# Substitutions in a minibinder against a pentapeptide repeat-containing protein

Target, a pentapeptide repeat-containing protein: MVMSGSSDDPRDNTGEKGEKLDWSFQNRSNSLLRKGRHPGSNFRRAVLDGADLTEGDFSNCDFRRASMVGADLMKSAFDNADFRGADLKKARLNLSNFNNCQFKGADLRGIRGKYAIWRGSDWWNATLDDDLKKTLMKKWPKPDN

Starting minibinder: DKEEEFKKLEKEADSLSEYMEKHKIELDGRSGTFSPGKLTDEEYKAVKKFLELTKKLEKFPDF

Co-folded model of the target and the binder:
């Protein structure tokens, strides 16, 4: 939680201000973005396989059609992010916030998502393992309307 | 036995997670902590214990 600088400003991450990244179409496998503050960034069609996005803020990011196989997203915020068509197979999503995310066409098979928050997302439009689908239907039900 | 230890830790964390859900306490992923809102002393202790357990759970390959 607390970053360097000992500030109580929630945006303080190693003295950095939030920087919008444009890594669209780039191969950034295994990138180290731990504790990154990059809301509103463009990762469309990026290759982020094995990347470390833990403990960060990636709200409002565009991950459409990104490859994120085995990426670590634990303890991170992805509020309003767009994951349509993203490949998240085997990613770790534990303790992360996916409020109001879009998942149509995303592949979530093999993920670990213990204690993640899915409020307002359309997780049912993704490809999921059956046991995860059952869990999400109970805790984060698809709206009937 | 690591598998048994993992299961015991996970069971305890799940119980606290259910408690927090009942009390409408949600994790704030942006900081990896819970919002400091207005928690009773009992609720605060539950949140602290949950976070302690998840730190232990992170060290297991299955988490």
């Amino acid at each position: 939680m607390v970053m360097s600088g000992s500030s109580d400003d929630p945006r303080d991450n190693t003295g950095e201000k939030g920087e919008k990244l444009d890594w669209s179409f780039q191969n950034r496998s295994n990138s180290l973005l731990r504790k990154g503050r990059h809301p509103g960034s463009n990762f469309r069609r990026a290759v982020l396989d094995g990347a470390d996005l833990t403990e960060g803020d990636f709200s409002n990011c565009d991950f459409r059609r990104a490859s994120m196989v085995g990426a670590d997203l634990m303890k991170s915020a992805f509020d309003n992010a767009d994951f349509r068509g993203a490949d998240l197979k085997k990613a770790r999503l534990n303790l992360s916030n996916f409020n109001n995310c879009q998942f149509k066409g995303a592949d979530l098979r093999g993920i670990r998502g213990k204690y993640a928050i899915w409020r307002g997302s359309d997780w049912w439009n993704a490809t999921l393992d059956d046991d995860l689908k059952k869990t999400l239907m109970k805790k984060w039900p698809k709206p009937d309307n | 036995d690591k598998e048994e230890e993992f299961k015991k830790l996970e069971k305890e964390a799940d119980s606290l997670s259910e408690y927090m859900e009942k009390h409408k306490i949600e994790l704030d992923g942006r900081s990896g902590t819970f919002s400091p809102g207005k928690l009773t002393d009992e609720e605060y202790k539950a949140v602290k214990k949950f976070l302690e357990l998840t730190k232990k759970l992170e060290k297991f390959p299955d988490f």

Every structure here, and every gain, loss or tie in binding, is a computed prediction rather than a measurement.

## Trial 1: A13L + D62E

With A13L + D62E, predicted binding is reduced, so the starting design remains the parent sequence, the best so far and the basis for the next trial. In the binder's first helix, leucine 13 meets target Y115 just as alanine did, while loop residue 62 only grazes target R112 in either form. Elsewhere, binder F50 loses contact with Y115, and binder F63 with target K114. The bulkier leucine may crowd this area, though neither substitution is tested alone.

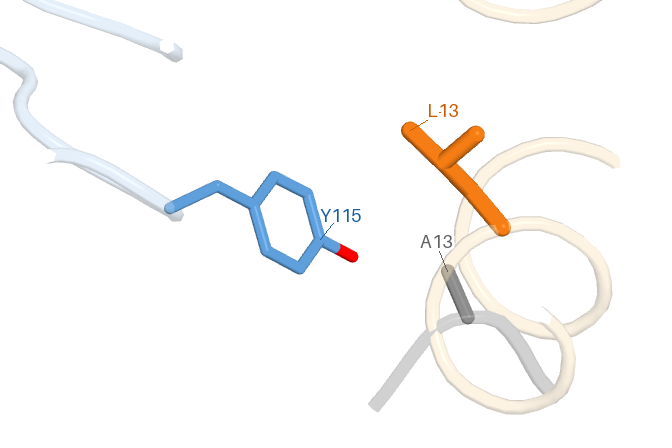
A13L beside target Y115, with the old side chain in gray, the new one in orange and target residues in blue. The close-ups each come from a single predicted structure, whose polar contacts are dashed; the discussion ignores those that don't recur across predictions.

## Trial 2: E26R + F50I + E58W

This variant is predicted to bind far more weakly and is dropped. It cannot be placed reliably on the target, so only the old contacts offer clues. Binder E26, in a loop, forms a salt bridge with target R119, which an arginine would be expected to repel. In the second helix, F50 lies against target L95 and Y115, while E58 touches target M74 and pairs with K75. Any of these changes could be responsible.

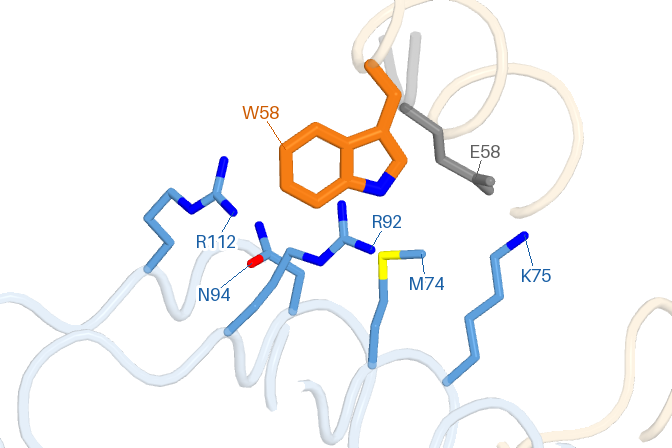
E58W with target M74, K75, R92, N94 and R112.

## Trial 3: L27V + F50E

L27V + F50E makes a much poorer predicted binder, with no dependable bound structure, and is discarded. In the parent sequence, loop residue L27 and helix residue F50 both rest on target L95, and F50 also reaches Y115. Valine shortens one hydrophobic side chain, and glutamate replaces the other with a charge, probably a poor match for this greasy surface.

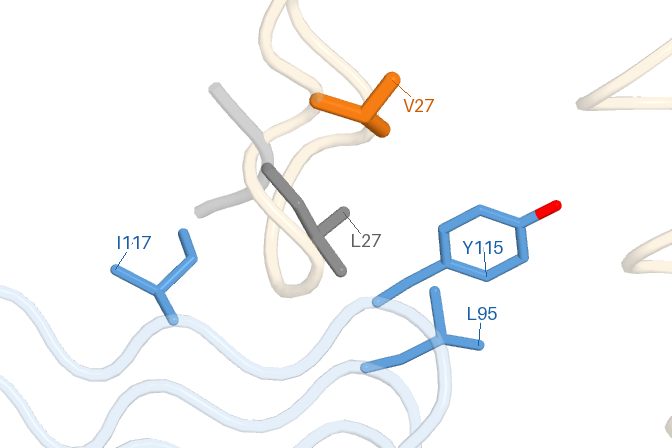
L27V near target L95, Y115 and I117.

## Trial 4: G32W + E58M

Predicted binding is essentially unchanged by G32W + E58M, and the parent sequence stays. Loop residue 32, once only brushing target K75, now lays a tryptophan against L95 and I117. Methionine 58 gives up the salt bridge to K75 but touches target E55, M74, K75 and L95.

The binder settles differently: its D62 gains a backbone hydrogen bond to target R112, its L27 and F50 leave target L95, and its R30 no longer rests on target D57. The gains and losses appear to cancel.

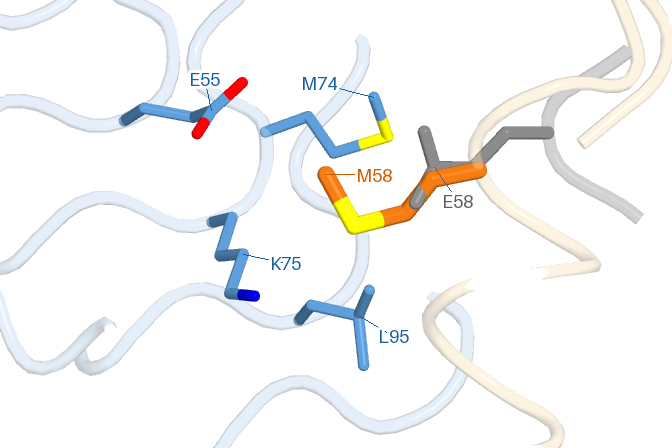
E58M among target E55, M74, K75 and L95.

## Trial 5: S17Y + E58S + D62E

These substitutions improve predicted binding, and the variant becomes the parent sequence. In the first helix, tyrosine 17 keeps serine's contact with target Y115 but offers it a broad aromatic ring. Serine 58 stays against target M74, trading the K75 salt bridge for a backbone hydrogen bond with R92. Residue 62 still only skims target R112, while binder A13 and L27 lose touch with Y115 and L95, respectively. The ring and the new hydrogen bond are plausible contributors, but neither is isolated.

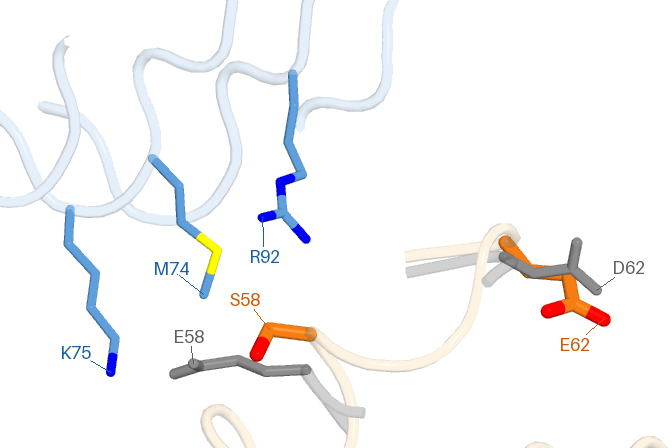
E58S and D62E with target M74, K75 and R92.

## Trial 6: E10D + F50E

E10D + F50E is predicted to be very harmful and is not kept. No trustworthy complex emerges. Aspartate preserves the charge that E10, in the first helix, uses to pair with target K114, though with less reach. F50E is the more drastic change, again putting an acid where a ring covered target L95 and Y115.

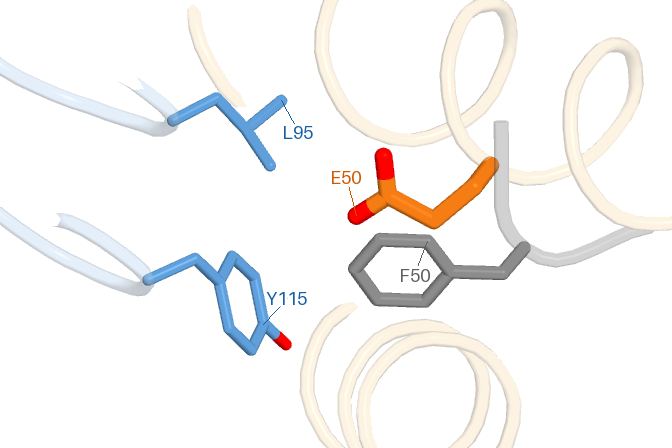
F50E beside target L95 and Y115.

## Trial 7: G29A + T33G

The G29A + T33G variant is predicted to bind more tightly and takes over as the parent sequence. Both positions lie in the loop between the binder's helices. Glycine 29 made a backbone-to-backbone hydrogen bond with target S76, whereas alanine nestles against S76 and A77. Residue 33 has no lasting contact before or after, and binder R30 switches its salt bridge from target D57 to D79. The added methyl may fit the surface well, or the new glycine may let the loop relax.

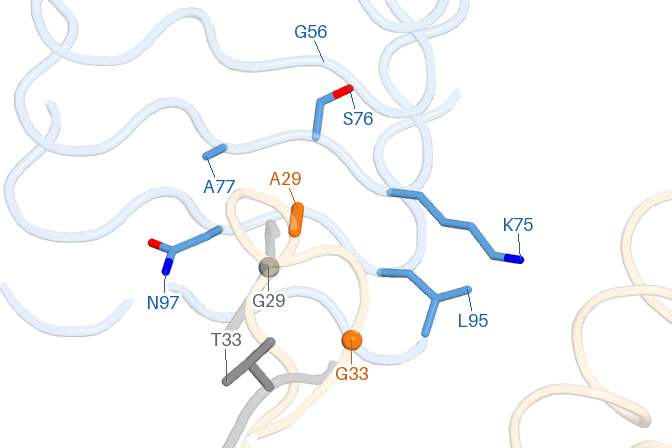
G29A and T33G with target G56, K75, S76, A77, L95 and N97.

## Trial 8: E10D

On its own, E10D is predicted to be harmless but no help, so E10 stays. The shorter acid keeps the salt bridge to target K114 and loses only the close packing against it, suggesting that charge matters more than length here. This also points to F50E as the likely cause of the loss in trial 6.

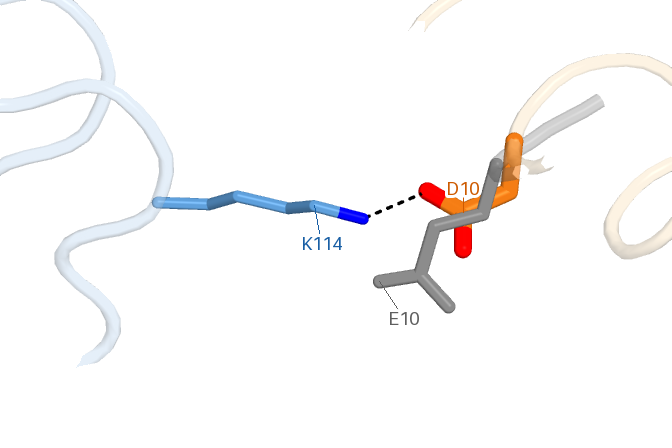
E10D beside target K114.

## Trial 9: F50D + S58E + F63R

Predicted binding falls sharply with F50D + S58E + F63R, and the variant, whose placement is uncertain, is set aside. Aspartate removes the ring at binder position 50, and glutamate undoes the earlier change at 58. F63, the binder's last residue, normally sits among target M74, N94, L95, K114 and Y115, with backbone hydrogen bonds to R92 and R112. Arginine would bring a positive charge to a partly hydrophobic site already bordered by basic residues, though its share of the damage is unknown.

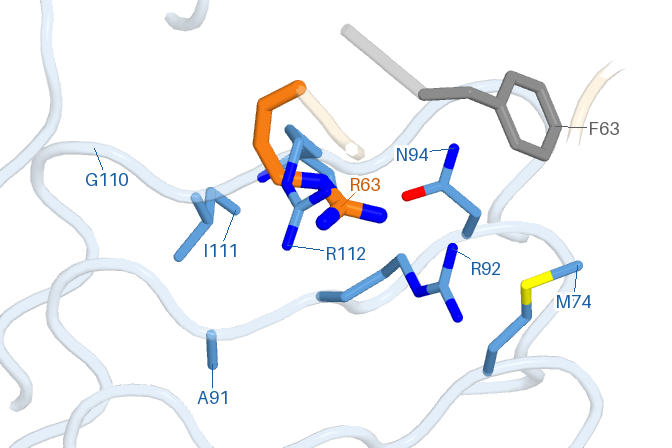
F63R, with the variant overlaid on the earlier design's pose, near target M74, A91, R92, N94, G110, I111 and R112.

## Trial 10: R30K + F63W

R30K + F63W leaves predicted binding about level, and the parent sequence is retained. In the loop, lysine 30 still lies against target D57 and A77 but lacks the salt bridge to D79. Tryptophan 63 reproduces all of phenylalanine's contacts, so this site seems to accept a larger aromatic ring. Binder E10 also loses its packing against target K114.

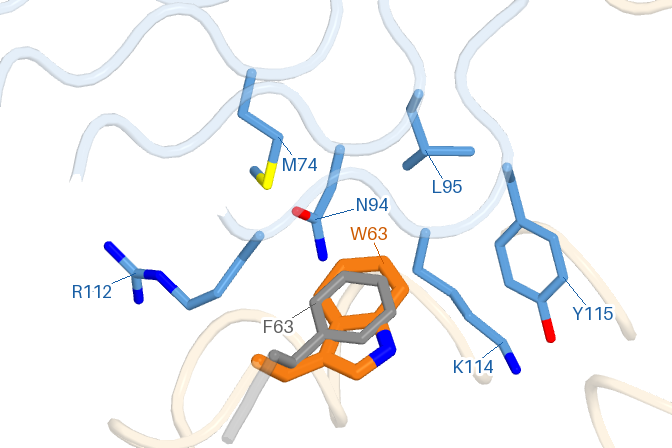
F63W among target M74, N94, L95, R112, K114 and Y115.

## Trial 11: F34L

F34L is predicted to be neutral and is not carried forward. Neither side chain makes a persistent target contact from this loop position in the present arrangement, which may be why exchanging one hydrophobic residue for another matters little.

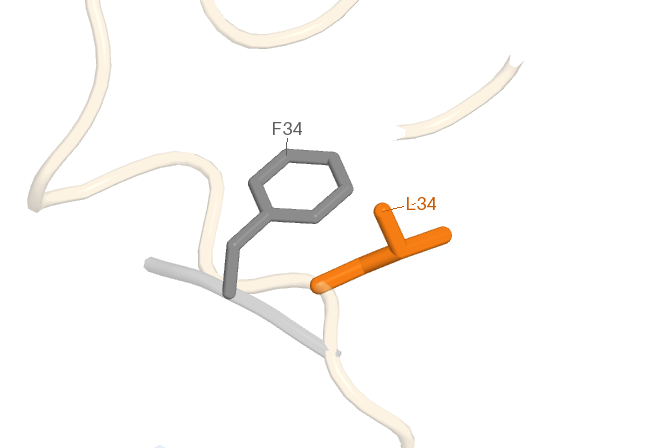
F34L, with no target residue near enough to draw.

## Trial 12: E10D + Y17Q + F63S

This combination is a far poorer predicted binder, lacks a convincing docked structure and is abandoned. Since E10D was tolerated alone, suspicion falls on the other substitutions. Binder Y17 and F63 both contact target Y115, and replacing them with polar glutamine and small serine presumably strips away much of its hydrophobic cover.

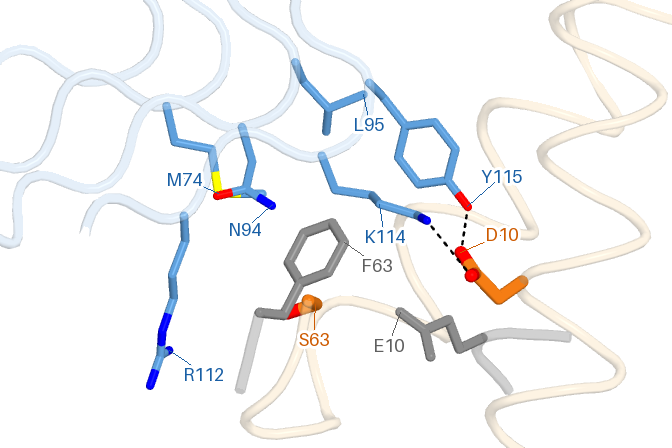
F63S and E10D with target M74, N94, L95, R112, K114 and Y115.

## Trial 13: Y17K + T54V + F63L

With Y17K + T54V + F63L, the binder is predicted to bind much more weakly, and the parent sequence stands. Lysine 17 still touches target Y115, and valine 54, in the second helix, retains threonine's contacts with L95 and Y115. The clear difference is at binder position 63. Leucine keeps K114 and the backbone bond to R112 but loses M74, N94, L95, Y115 and the bond to R92. Hydrophobicity without a broad ring seems insufficient there, although the other changes may contribute.

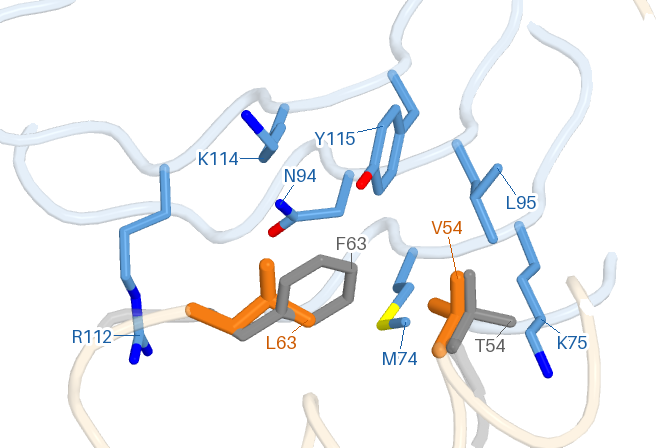
F63L and T54V with target M74, K75, N94, L95, R112, K114 and Y115.

## Trial 14: E26W + R30Y + S58W

Predicted binding is greatly reduced by these substitutions, and none is kept. Tryptophan 26 exchanges the salt bridge with target R119 for contact with I117. Tyrosine 30 lies against target R37 and D57, giving up A77 and the salt bridge to D79. Tryptophan 58 touches target T54, E55 and M74 but loses the backbone bond to R92. Binder A13 regains target Y115, yet the new packing apparently cannot repay the lost polar interactions.

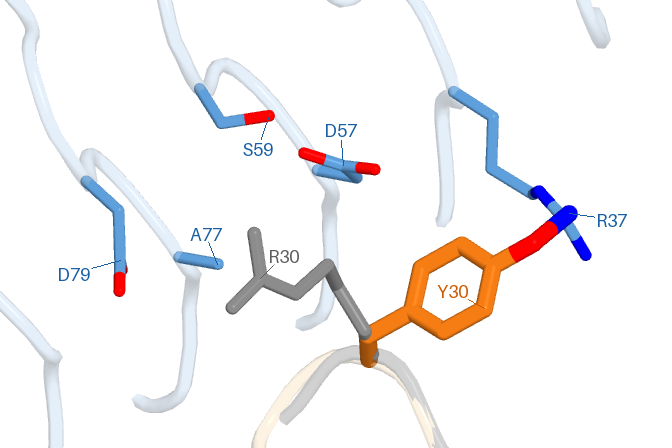
R30Y near target R37, D57, S59, A77 and D79.

## Trial 15: D28Q

D28Q is predicted to be helpful and gives the new parent sequence. Aspartate at this loop position had no stable partner, while glutamine lies against target N97 and hydrogen-bonds to both N97 and N99. Its longer, neutral amide can donate as well as accept hydrogen bonds, which likely suits these asparagines.

The binder also repositions. Its A29 gains contact with target K75 and a backbone bond to N97, and its S31 meets target R37, while its R30 lets go of target A77 and D79.

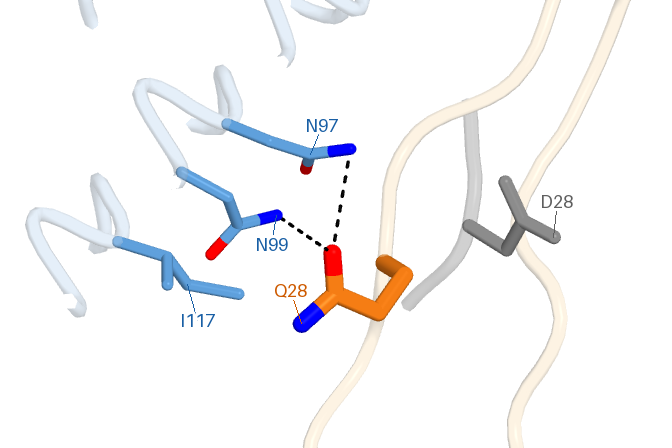
D28Q with target N97, N99 and I117.

## Trial 16: E18K + L27V

E18K + L27V yields a poorer predicted binder and is not adopted. Residue 18, in the first helix, has no regular target partner with either charge. Leucine 27 lightly brushes target N97 and I117, and valine only I117. As the binder moves, its A29 loses the backbone bond to target N97 and its S31 leaves target R37 and G56. The cost may therefore be indirect, arising from a disturbed loop.

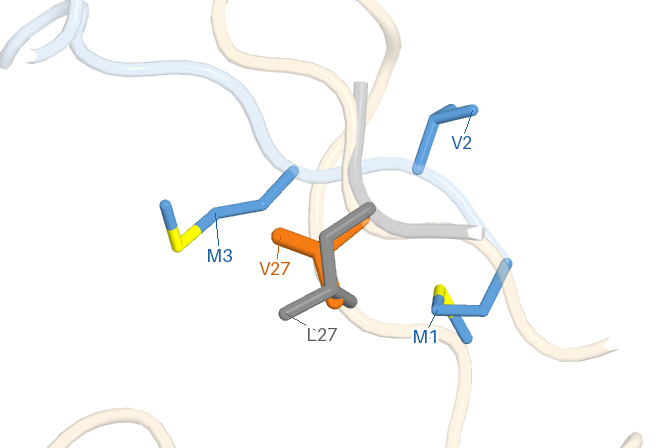
L27V with target M1, V2 and M3.

## Trial 17: A29E + E62L

A29E + E62L is predicted to weaken binding severely, leaving no credible bound arrangement, so the parent sequence holds. Binder A29 fits against target K75 and S76 and bonds through its backbone to N97, in a space that may be too tight for glutamate. Binder E62 makes a backbone hydrogen bond to target R112. Leucine could in principle keep that bond, but it removes a negative charge near the arginine. The two effects cannot be separated.

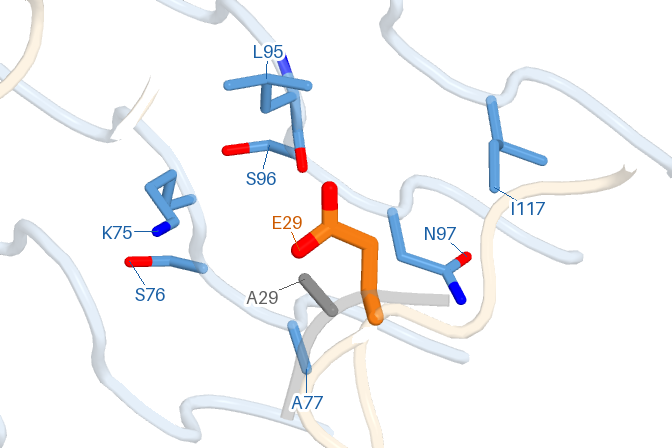
A29E near target K75, S76, A77, L95, S96, N97 and I117.

## The resulting design

The best design overall comes from trial 15 and carries S17Y + D28Q + G29A + T33G + E58S + D62E. It is predicted to bind far more tightly than the starting design, and its interface is modelled with confidence.

Final sequence: DKEEEFKKLEKEADSLYEYMEKHKIELQARSGGFSPGKLTDEEYKAVKKFLELTKKLSKFPEF

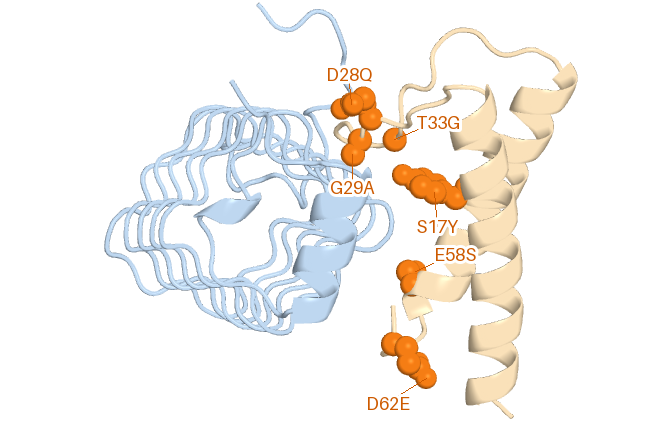
The whole final complex, with the target in pale blue, the binder in pale orange and side chains that differ from the start as orange spheres.

## What this target wants from a binder

The predictions favor aromatic cover for the target surface around L95 and Y115. Binder F50 and F63 provide it, joined by Y17 and T54, and in the final model F34 also reaches target L95 and K75. Position 63 accepts phenylalanine or tryptophan. Every variant that removes the ring at 50 or 63 is a much poorer predicted binder, although each carries other substitutions too.

Around that patch, the models favor acids facing the target's basic residues: binder E10 and D14 with K114, E21 with K139, and E26 with R119. Aspartate also serves at position 10. Near the binder's C-terminus, S58, P61, E62 and F63 make backbone hydrogen bonds with target R92 or R112.

In the central loop, the predictions favor glutamine at binder position 28, facing target N97 and N99, the only gain traced to a single substitution. They also favor a small residue at 29, against target K75 and S76.

The changes to avoid, judging from variants that combine several, are charges at binder positions 29, 50 and 63, smaller or non-aromatic residues at 50 and 63, shortening L27, and trading salt bridges and hydrogen bonds for bulky rings at 26, 30 and 58.